# Side-chain swaps in a minibinder against a Methanocella peroxiredoxin

The target was a thioredoxin-dependent peroxiredoxin from Methanocella.

Target sequence: MYERIYAAVDTRAPGFSLKDENGREISLDVFRKGKKLVLAFVRGVDDAHTGEQLDYLKDDYERFMLRGADVLAVSDGSISVNKALHDSHKLPFHILSDPDCTVIKAYGLYNQYDKLIGPAVFVLNEAGVILFRYEGKNPSDIVEDEEIIKVLEGDTQSRPGWPEKG

Starting binder: MSEEYKKAKKLFEEVIKKFKENPSPENFYAKMPIMIAIGKYYKNLGVEGAEELHLKEGEKLLEAYKEWKKKAAAQ

In silico complex, binder last:
Amino acid sequence: MYERIYAAVDTRAPGFSLKDENGREISLDVFRKGKKLVLAFVRGVDDAHTGEQLDYLKDDYERFMLRGADVLAVSDGSISVNKALHDSHKLPFHILSDPDCTVIKAYGLYNQYDKLIGPAVFVLNEAGVILFRYEGKNPSDIVEDEEIIKVLEGDTQSRPGWPEKG
Amino acid sequence: MSEEYKKAKKLFEEVIKKFKENPSPENFYAKMPIMIAIGKYYKNLGVEGAEELHLKEGEKLLEAYKEWKKKAAAQ
């Protein structure tokens, strides 16, 4: 009866270590230390939708940085596909290779037929807790960076100070 | 505004001024961490409005960099 629990909002993000586009090992918990994280899951194919998602993150990279966040991408592609994407789009962030979908499965994003059906984004606070989860329903279903920005700003609890019940 | 808020604002404005005096990618990536450090310092002191001020001033720095890049690319 109990449901499988995976990468839920308000839980600690599953840890992992994966190779980046240059074959170098990157540990999630080491990489995110001292900062928030925009953790993006991208399909490991060189097509227009994947490129569009990466370009959106690239174009807003400094806006995330201003809000104390870095970016890390995980793809189901090979290191060589990731290198090609990284270099052709001139990305300021790493793409990690998860070709066996071990991390994709741990984040609850795996579909047996399509692997990663659509792009996904998680936002982690400095403690590695998931603040936000967006799971695209298809390859073109890409979360707007403005929603990510609002999440990064909202963790300051900038709500008005009036009480709910006086 | 608190005295601490006014101090923070002056520091942010000085960082932006220093970028504008010598705009470049190298200078931007040197200045943005300073903006972030100032913001963290005053937020940790509990200064009212510090987070909003940090974001507002940081967006000014980012806009200045974007405008410089547009001009540099057009040259």

All structures and binding outcomes here were computed, and none was measured in an assay.

## 1. L55A

Binding-wise, the L55A variant was predicted to be severely impaired. Leu55, in binder helix 3, had rested against target Arg67 and Glu153, whereas the alanine candidate could not be placed reliably. A methyl group was probably too short to supply that packing.

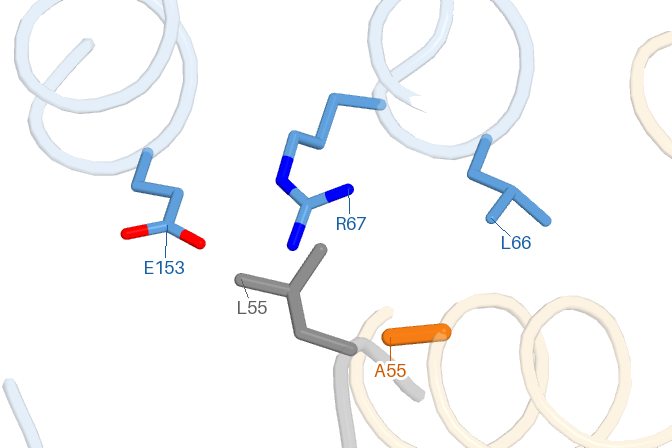
L55A near target Leu66, Arg67 and Glu153, with the old side chain gray, the new one orange and target residues blue. The close-ups each come from a single predicted structure, whose polar contacts are dashed; a bond that most other predictions lack is treated as absent in the text.

## 2. M32F

M32F, when placed in the parent (still the starting binder), shifted predicted binding favorably. In helix 2, methionine had touched target Met65 and Leu66; the phenyl ring met Glu62 and Met65. Binder Lys43 gained a salt bridge to target Glu126, while binder Tyr29 lost its hydrogen bond to Glu62 and, like binder Pro33, its contact with Met65. The ring and new bridge may have outweighed these losses. The swap was carried forward.

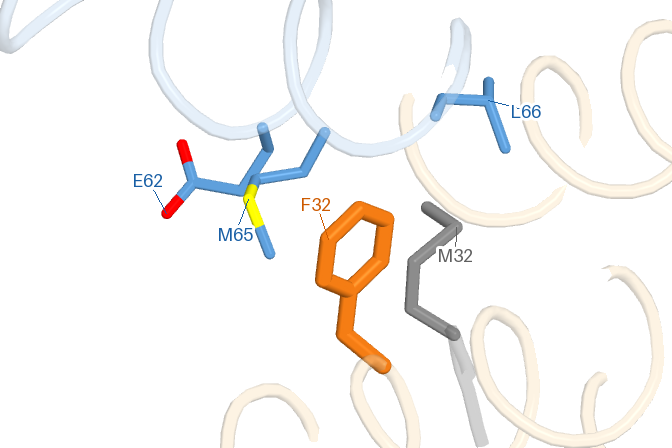
M32F beside target Glu62, Met65 and Leu66.

## 3. F28Y, E51D and L55V

Predicted binding after F28Y, E51D and L55V was worse than that of the parent. In helix 2, Tyr28 only grazed target Glu62, against which phenylalanine had packed. In helix 3, neither acid at position 51 made lasting contact, and Val55 kept target Arg67 but lost Leu66. Reduced packing was a plausible cause, though no single swap could be blamed.

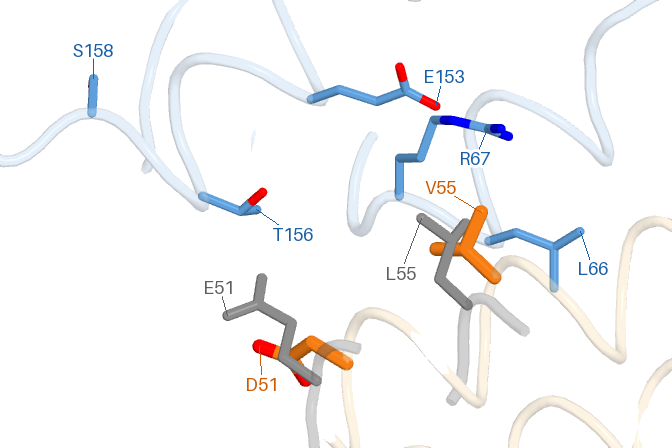
L55V and E51D with target Leu66, Arg67, Glu153, Thr156 and Ser158.

## 4. P33R, A37V and K40F

Next to the parent, the variant with P33R, A37V and K40F was predicted to bind better. None of these helix 2 positions had held a steady contact in the parent. Arg33 now formed a salt bridge with target Asp70 and a hydrogen bond with Tyr61, despite lying near positively charged Lys35. Val37 brushed target Lys33 and Gly34, and Phe40 lay against Gly34 and Glu126.

The pose shifted, bringing binder Tyr29 onto target Tyr61 and Pro92 and restoring its hydrogen bond to Glu62. Binder Ile36 left target Leu66, and binder Leu55 and Glu59 left Arg67. All three swaps were kept, their individual shares unresolved.

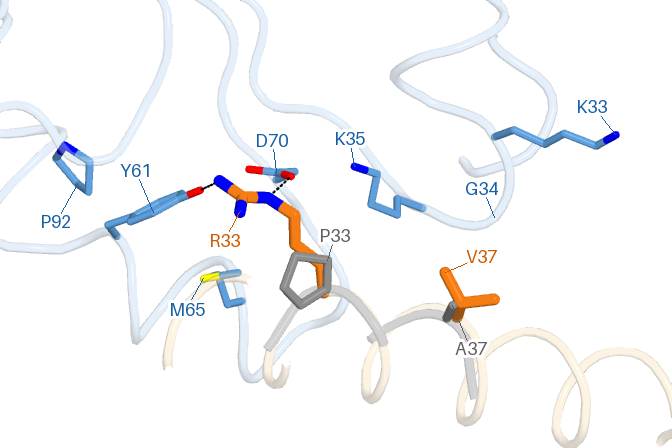
P33R and A37V near target Lys33, Gly34, Lys35, Tyr61 and Asp70, with the old binder laid onto the new pose.

## 5. K66Q

As a result of K66Q, predicted affinity decreased sharply. Neither lysine nor glutamine at this helix 3 position steadily touched the target, so direct contacts did not explain the loss. The binder nevertheless moved: its Tyr29 left target Tyr61 and Pro92, while its Leu55 and Glu59 returned to Arg67.

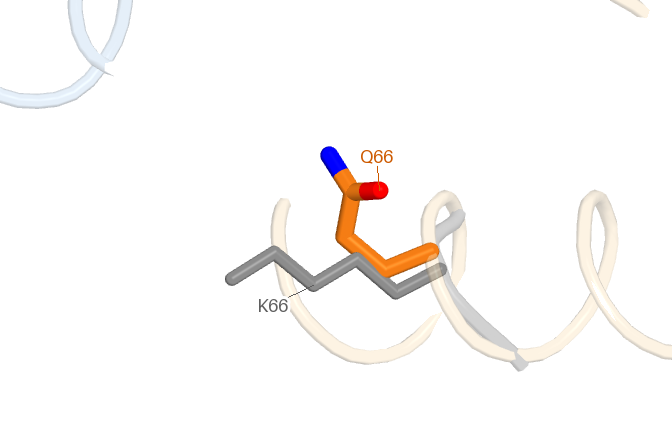
K66Q, with the old binder laid onto the new pose and no target residue close enough to draw.

## 6. F40L

In the prediction, binding of the F40L variant was greatly impaired. Phenylalanine had covered target Gly34 and Glu126, but leucine found no lasting partner. The pose shifted, and binder Tyr29 again lost target Tyr61 and Pro92; salt bridges from binder Glu59 to Arg63 and Arg67 did not compensate. A broad, flat ring apparently suited the exposed backbone of this target loop.

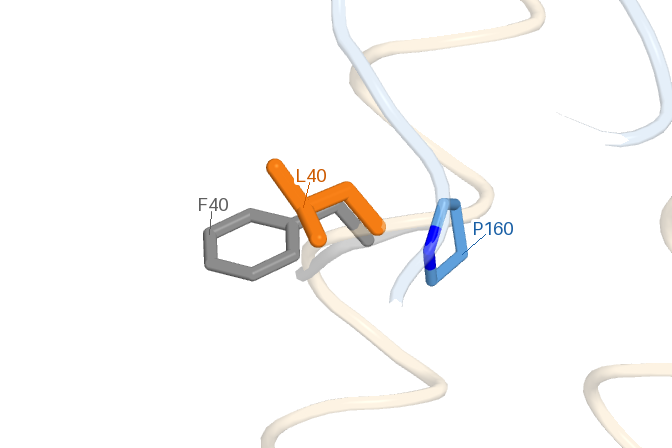
F40L and target Pro160, with the old binder laid onto the new pose.

## 7. Y29F

Y29F, introduced into the parent, shifted computed binding very unfavorably. Tyr29, in helix 2, had packed against target Tyr61, Met65 and Pro92 and hydrogen-bonded to Glu62. Removing just its hydroxyl left no dependable pose, suggesting that this bond mattered in the parent's orientation.

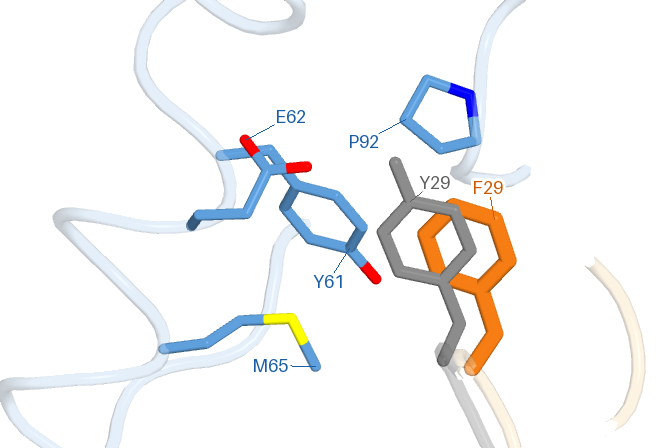
Y29F laid onto the earlier pose, beside target Tyr61, Glu62, Met65 and Pro92.

## 8. Y29E

Modelled binding after Y29E was weaker than the parent's. Glutamate retained none of the tyrosine's contacts, probably because it lacked the ring and could not donate a hydrogen bond to target Glu62. The binder moved toward target Leu66 and Arg67, and its Arg33 lost Tyr61 and Asp70.

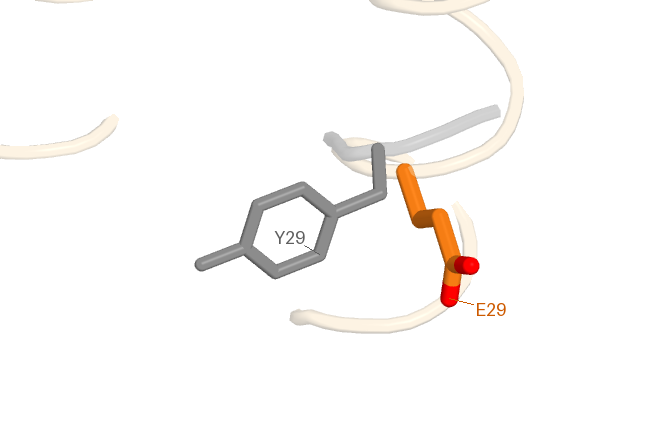
Y29E, with the old binder laid onto the new pose and no target residue within drawing range.

## 9. I36L

Compared with the parent, the I36L variant was predicted to bind far worse. Ile36, in helix 2, had fitted against target Lys35, Met65 and Gly68; leucine kept only Met65 and Gly68. Binder His54 also lost its packing and backbone hydrogen bond with target Leu66. Since the two side chains are isomers, shape probably mattered more than size.

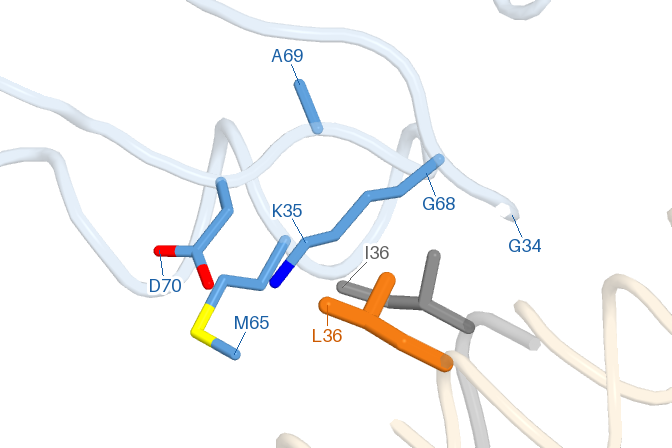
I36L among target Gly34, Lys35, Met65, Gly68, Ala69 and Asp70.

## 10. I36W

With I36W, predicted affinity fell steeply. The candidate had no reliable pose, likely because the bulky indole could not fit where isoleucine had met target Lys35, Met65 and Gly68.

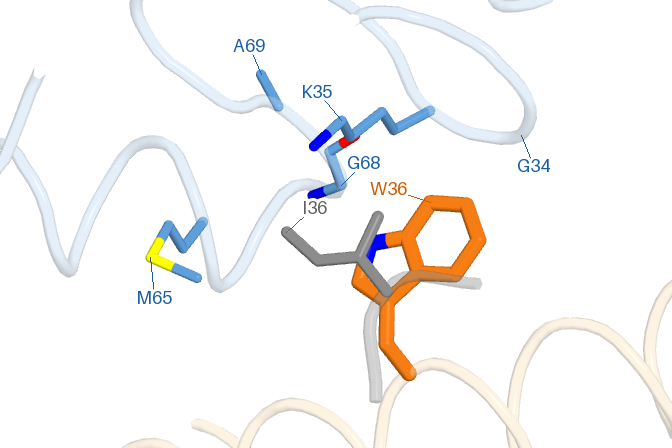
I36W near target Gly34, Lys35, Met65, Gly68 and Ala69.

## 11. K43G

Binding-wise, the K43G variant was computed to be impaired. Lys43, in helix 2, had paired with target Glu126, though close to the like charge of Lys36. Glycine made no steady contact, and the binder adopted a different pose. Both the lost salt bridge and glycine's tendency to loosen helices may have contributed.

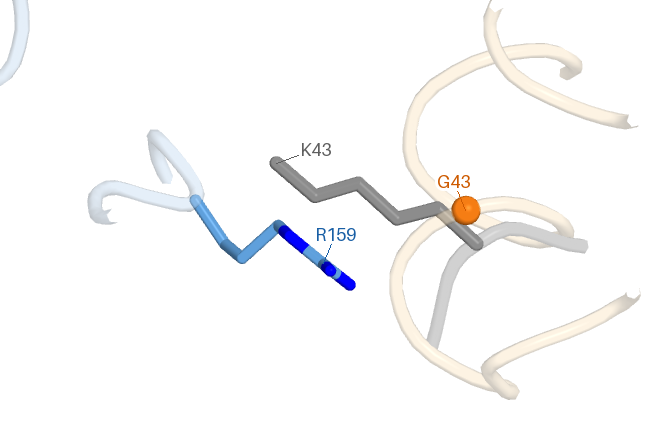
K43G and target Arg159, with the old binder laid onto the new pose.

## 12. F32Q

F32Q, when placed in the parent, shifted predicted binding strongly for the worse. Phenylalanine had packed against target Glu62, Met65 and Leu66, and with glutamine no clear pose emerged. A polar amide presumably matched this largely nonpolar patch poorly.

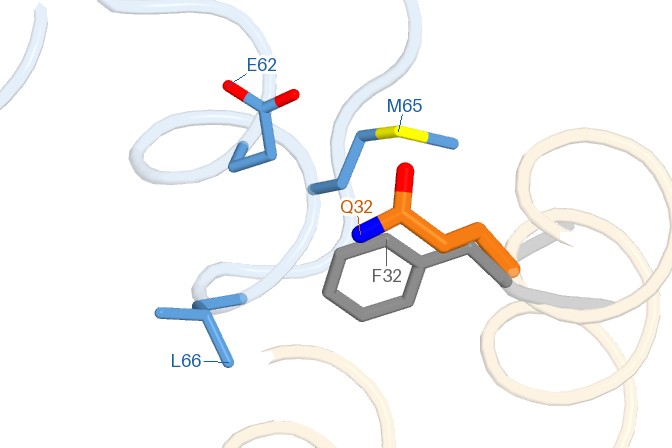
F32Q laid onto the earlier pose, beside target Glu62, Met65 and Leu66.

## 13. L55K

Predicted binding after L55K was better than that of the parent. Leucine had touched target Leu66, whereas lysine lay near Arg67, a normally repulsive pairing. Binder Arg33 added packing against target Asp70, but the contacts did not clearly explain the gain. This candidate became the parent.

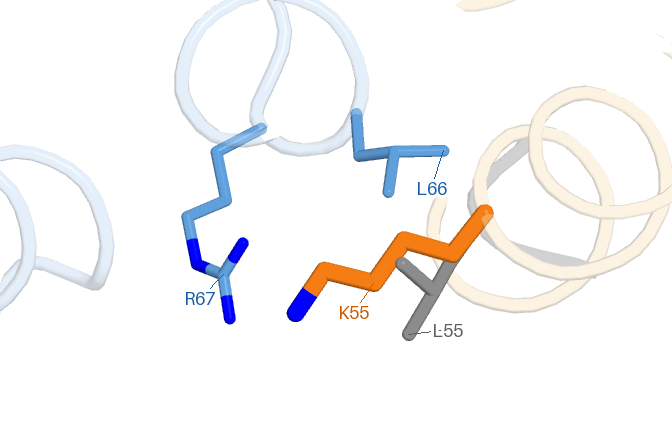
L55K beside target Leu66 and Arg67.

## 14. F32M

Next to the parent, the F32M variant was expected to bind better. The restored methionine kept target Met65 and Leu66 and gave up the ring's contact with Glu62. Phenylalanine had been favored before the pose shifted in candidate 4, so a flexible nonpolar chain may have suited the newer orientation better. The reversion was retained.

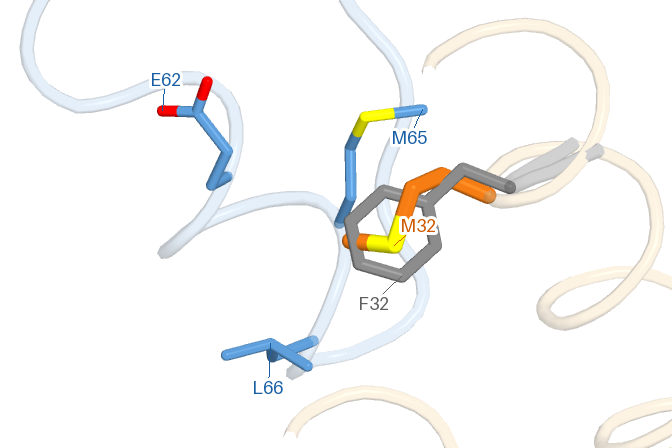
F32M with target Glu62, Met65 and Leu66.

## 15. E51D

After E51D, predicted affinity held about level. Glutamate had only skimmed target Lys36 and Asp155, and aspartate skimmed Thr156, consistent with a peripheral position. Binder Tyr29 lost packing against target Glu62, and binder Arg33 lost a hydrogen bond to the Pro92 backbone, at no evident cost. The parent was kept.

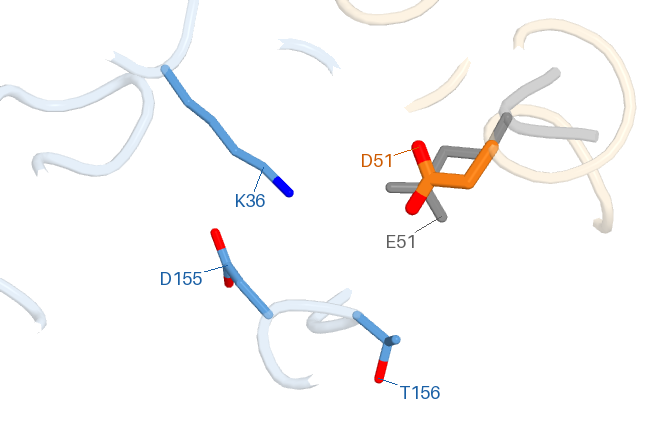
E51D near target Lys36, Asp155 and Thr156.

## 16. I36L

Binding-wise, I36L in the updated parent was predicted to be severely damaging. Leucine kept target Met65 and Gly68 but exchanged Lys35 for Asp70, and binder Tyr29 lost packing against target Glu62. The repeated loss supported a need for isoleucine's branching pattern.

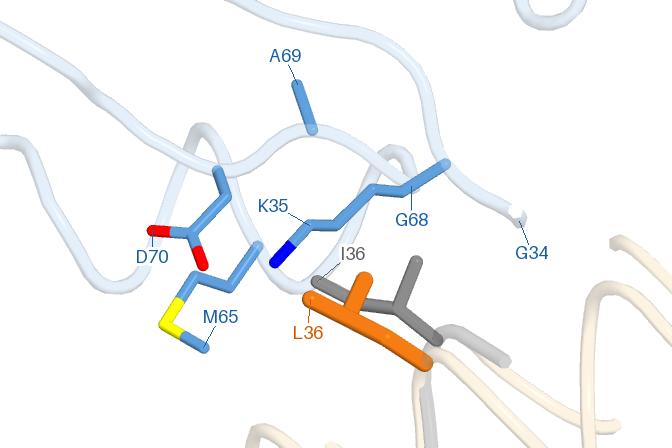
I36L amid target Gly34, Lys35, Met65, Gly68, Ala69 and Asp70.

## 17. E59P

E59P, introduced into the parent, shifted modelled binding very unfavorably. Glu59 had lain against target Leu66, and the proline candidate could not be positioned with confidence. Proline lacks a backbone amide hydrogen and probably disrupted helix 3.

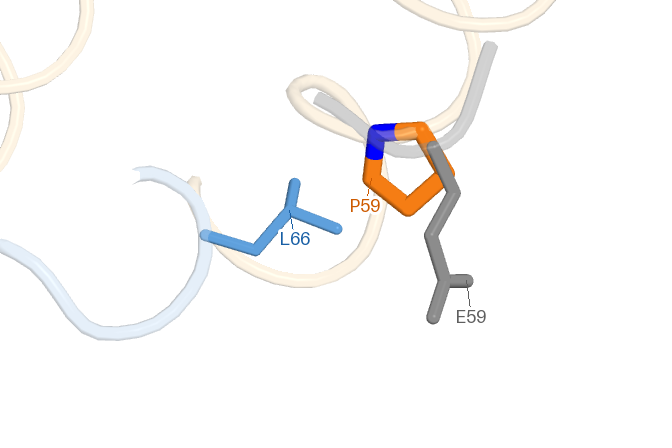
E59P beside target Leu66.

## 18. Y29L, K43H and G58A

Predicted binding after Y29L, K43H and G58A was far worse than the parent's, and no credible pose was found. The swaps removed the ring and hydroxyl that had engaged target Tyr61, Glu62, Met65 and Pro92, replaced the lysine paired with Glu126, and added a methyl where helix 3 had grazed Leu66. Their effects could not be separated, though the other Tyr29 swaps made Y29L a likely contributor.

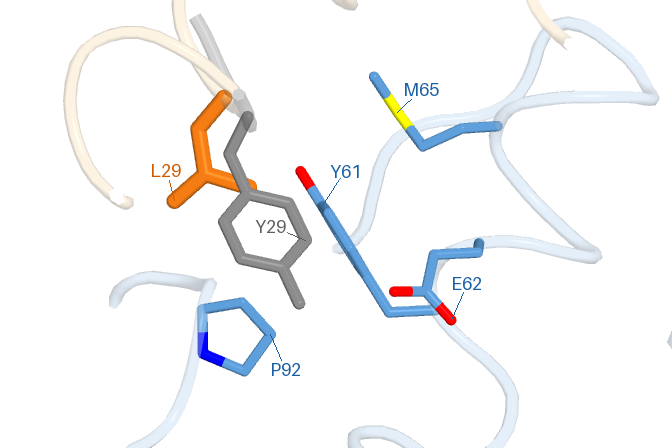
Y29L laid among target Tyr61, Glu62, Met65 and Pro92.

## Final design and the target's preferences

Candidate 14 was the best overall, carrying P33R, A37V, K40F and L55K. It was predicted to bind far better than the starting binder, with a confidently modelled interface.

Final binder: MSEEYKKAKKLFEEVIKKFKENPSPENFYAKMRIMIVIGFYYKNLGVEGAEELHKKEGEKLLEAYKEWKKKAAAQ

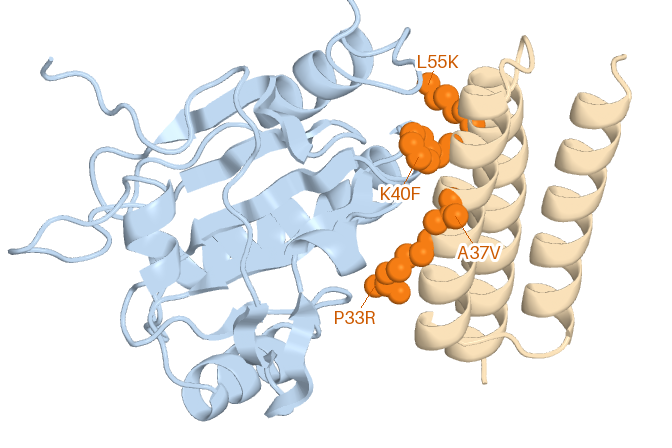
The final complex, with the target pale blue, the binder pale orange and side chains that differ from the start as orange spheres.

The predictions favored an interface carried by binder helix 2. Position 29 needed tyrosine, with its ring against target Tyr61, Met65 and Pro92 and its hydroxyl available to Glu62. Position 32 needed a nonpolar chain over Met65 and Leu66, preferably methionine in the final pose. Isoleucine at 36 and phenylalanine at 40 fitted the loops around target Gly68 and Gly34. Lysine at 43 paired with target Glu126, and arginine at 33 with Asp70, although the latter was never tested alone.

Binder Phe28 and helix 3 residues His54, Glu59 and Leu62 added packing on target Glu62 and Leu66. Binder Lys55 and Lys66 were also favored, for reasons the contacts left unclear, while position 51 accepted either acid. The predictions argued against replacing Tyr29, a polar amide at 32, leucine or tryptophan at 36, leucine at 40, glycine at 43, alanine at 55, glutamine at 66 and proline within helix 3.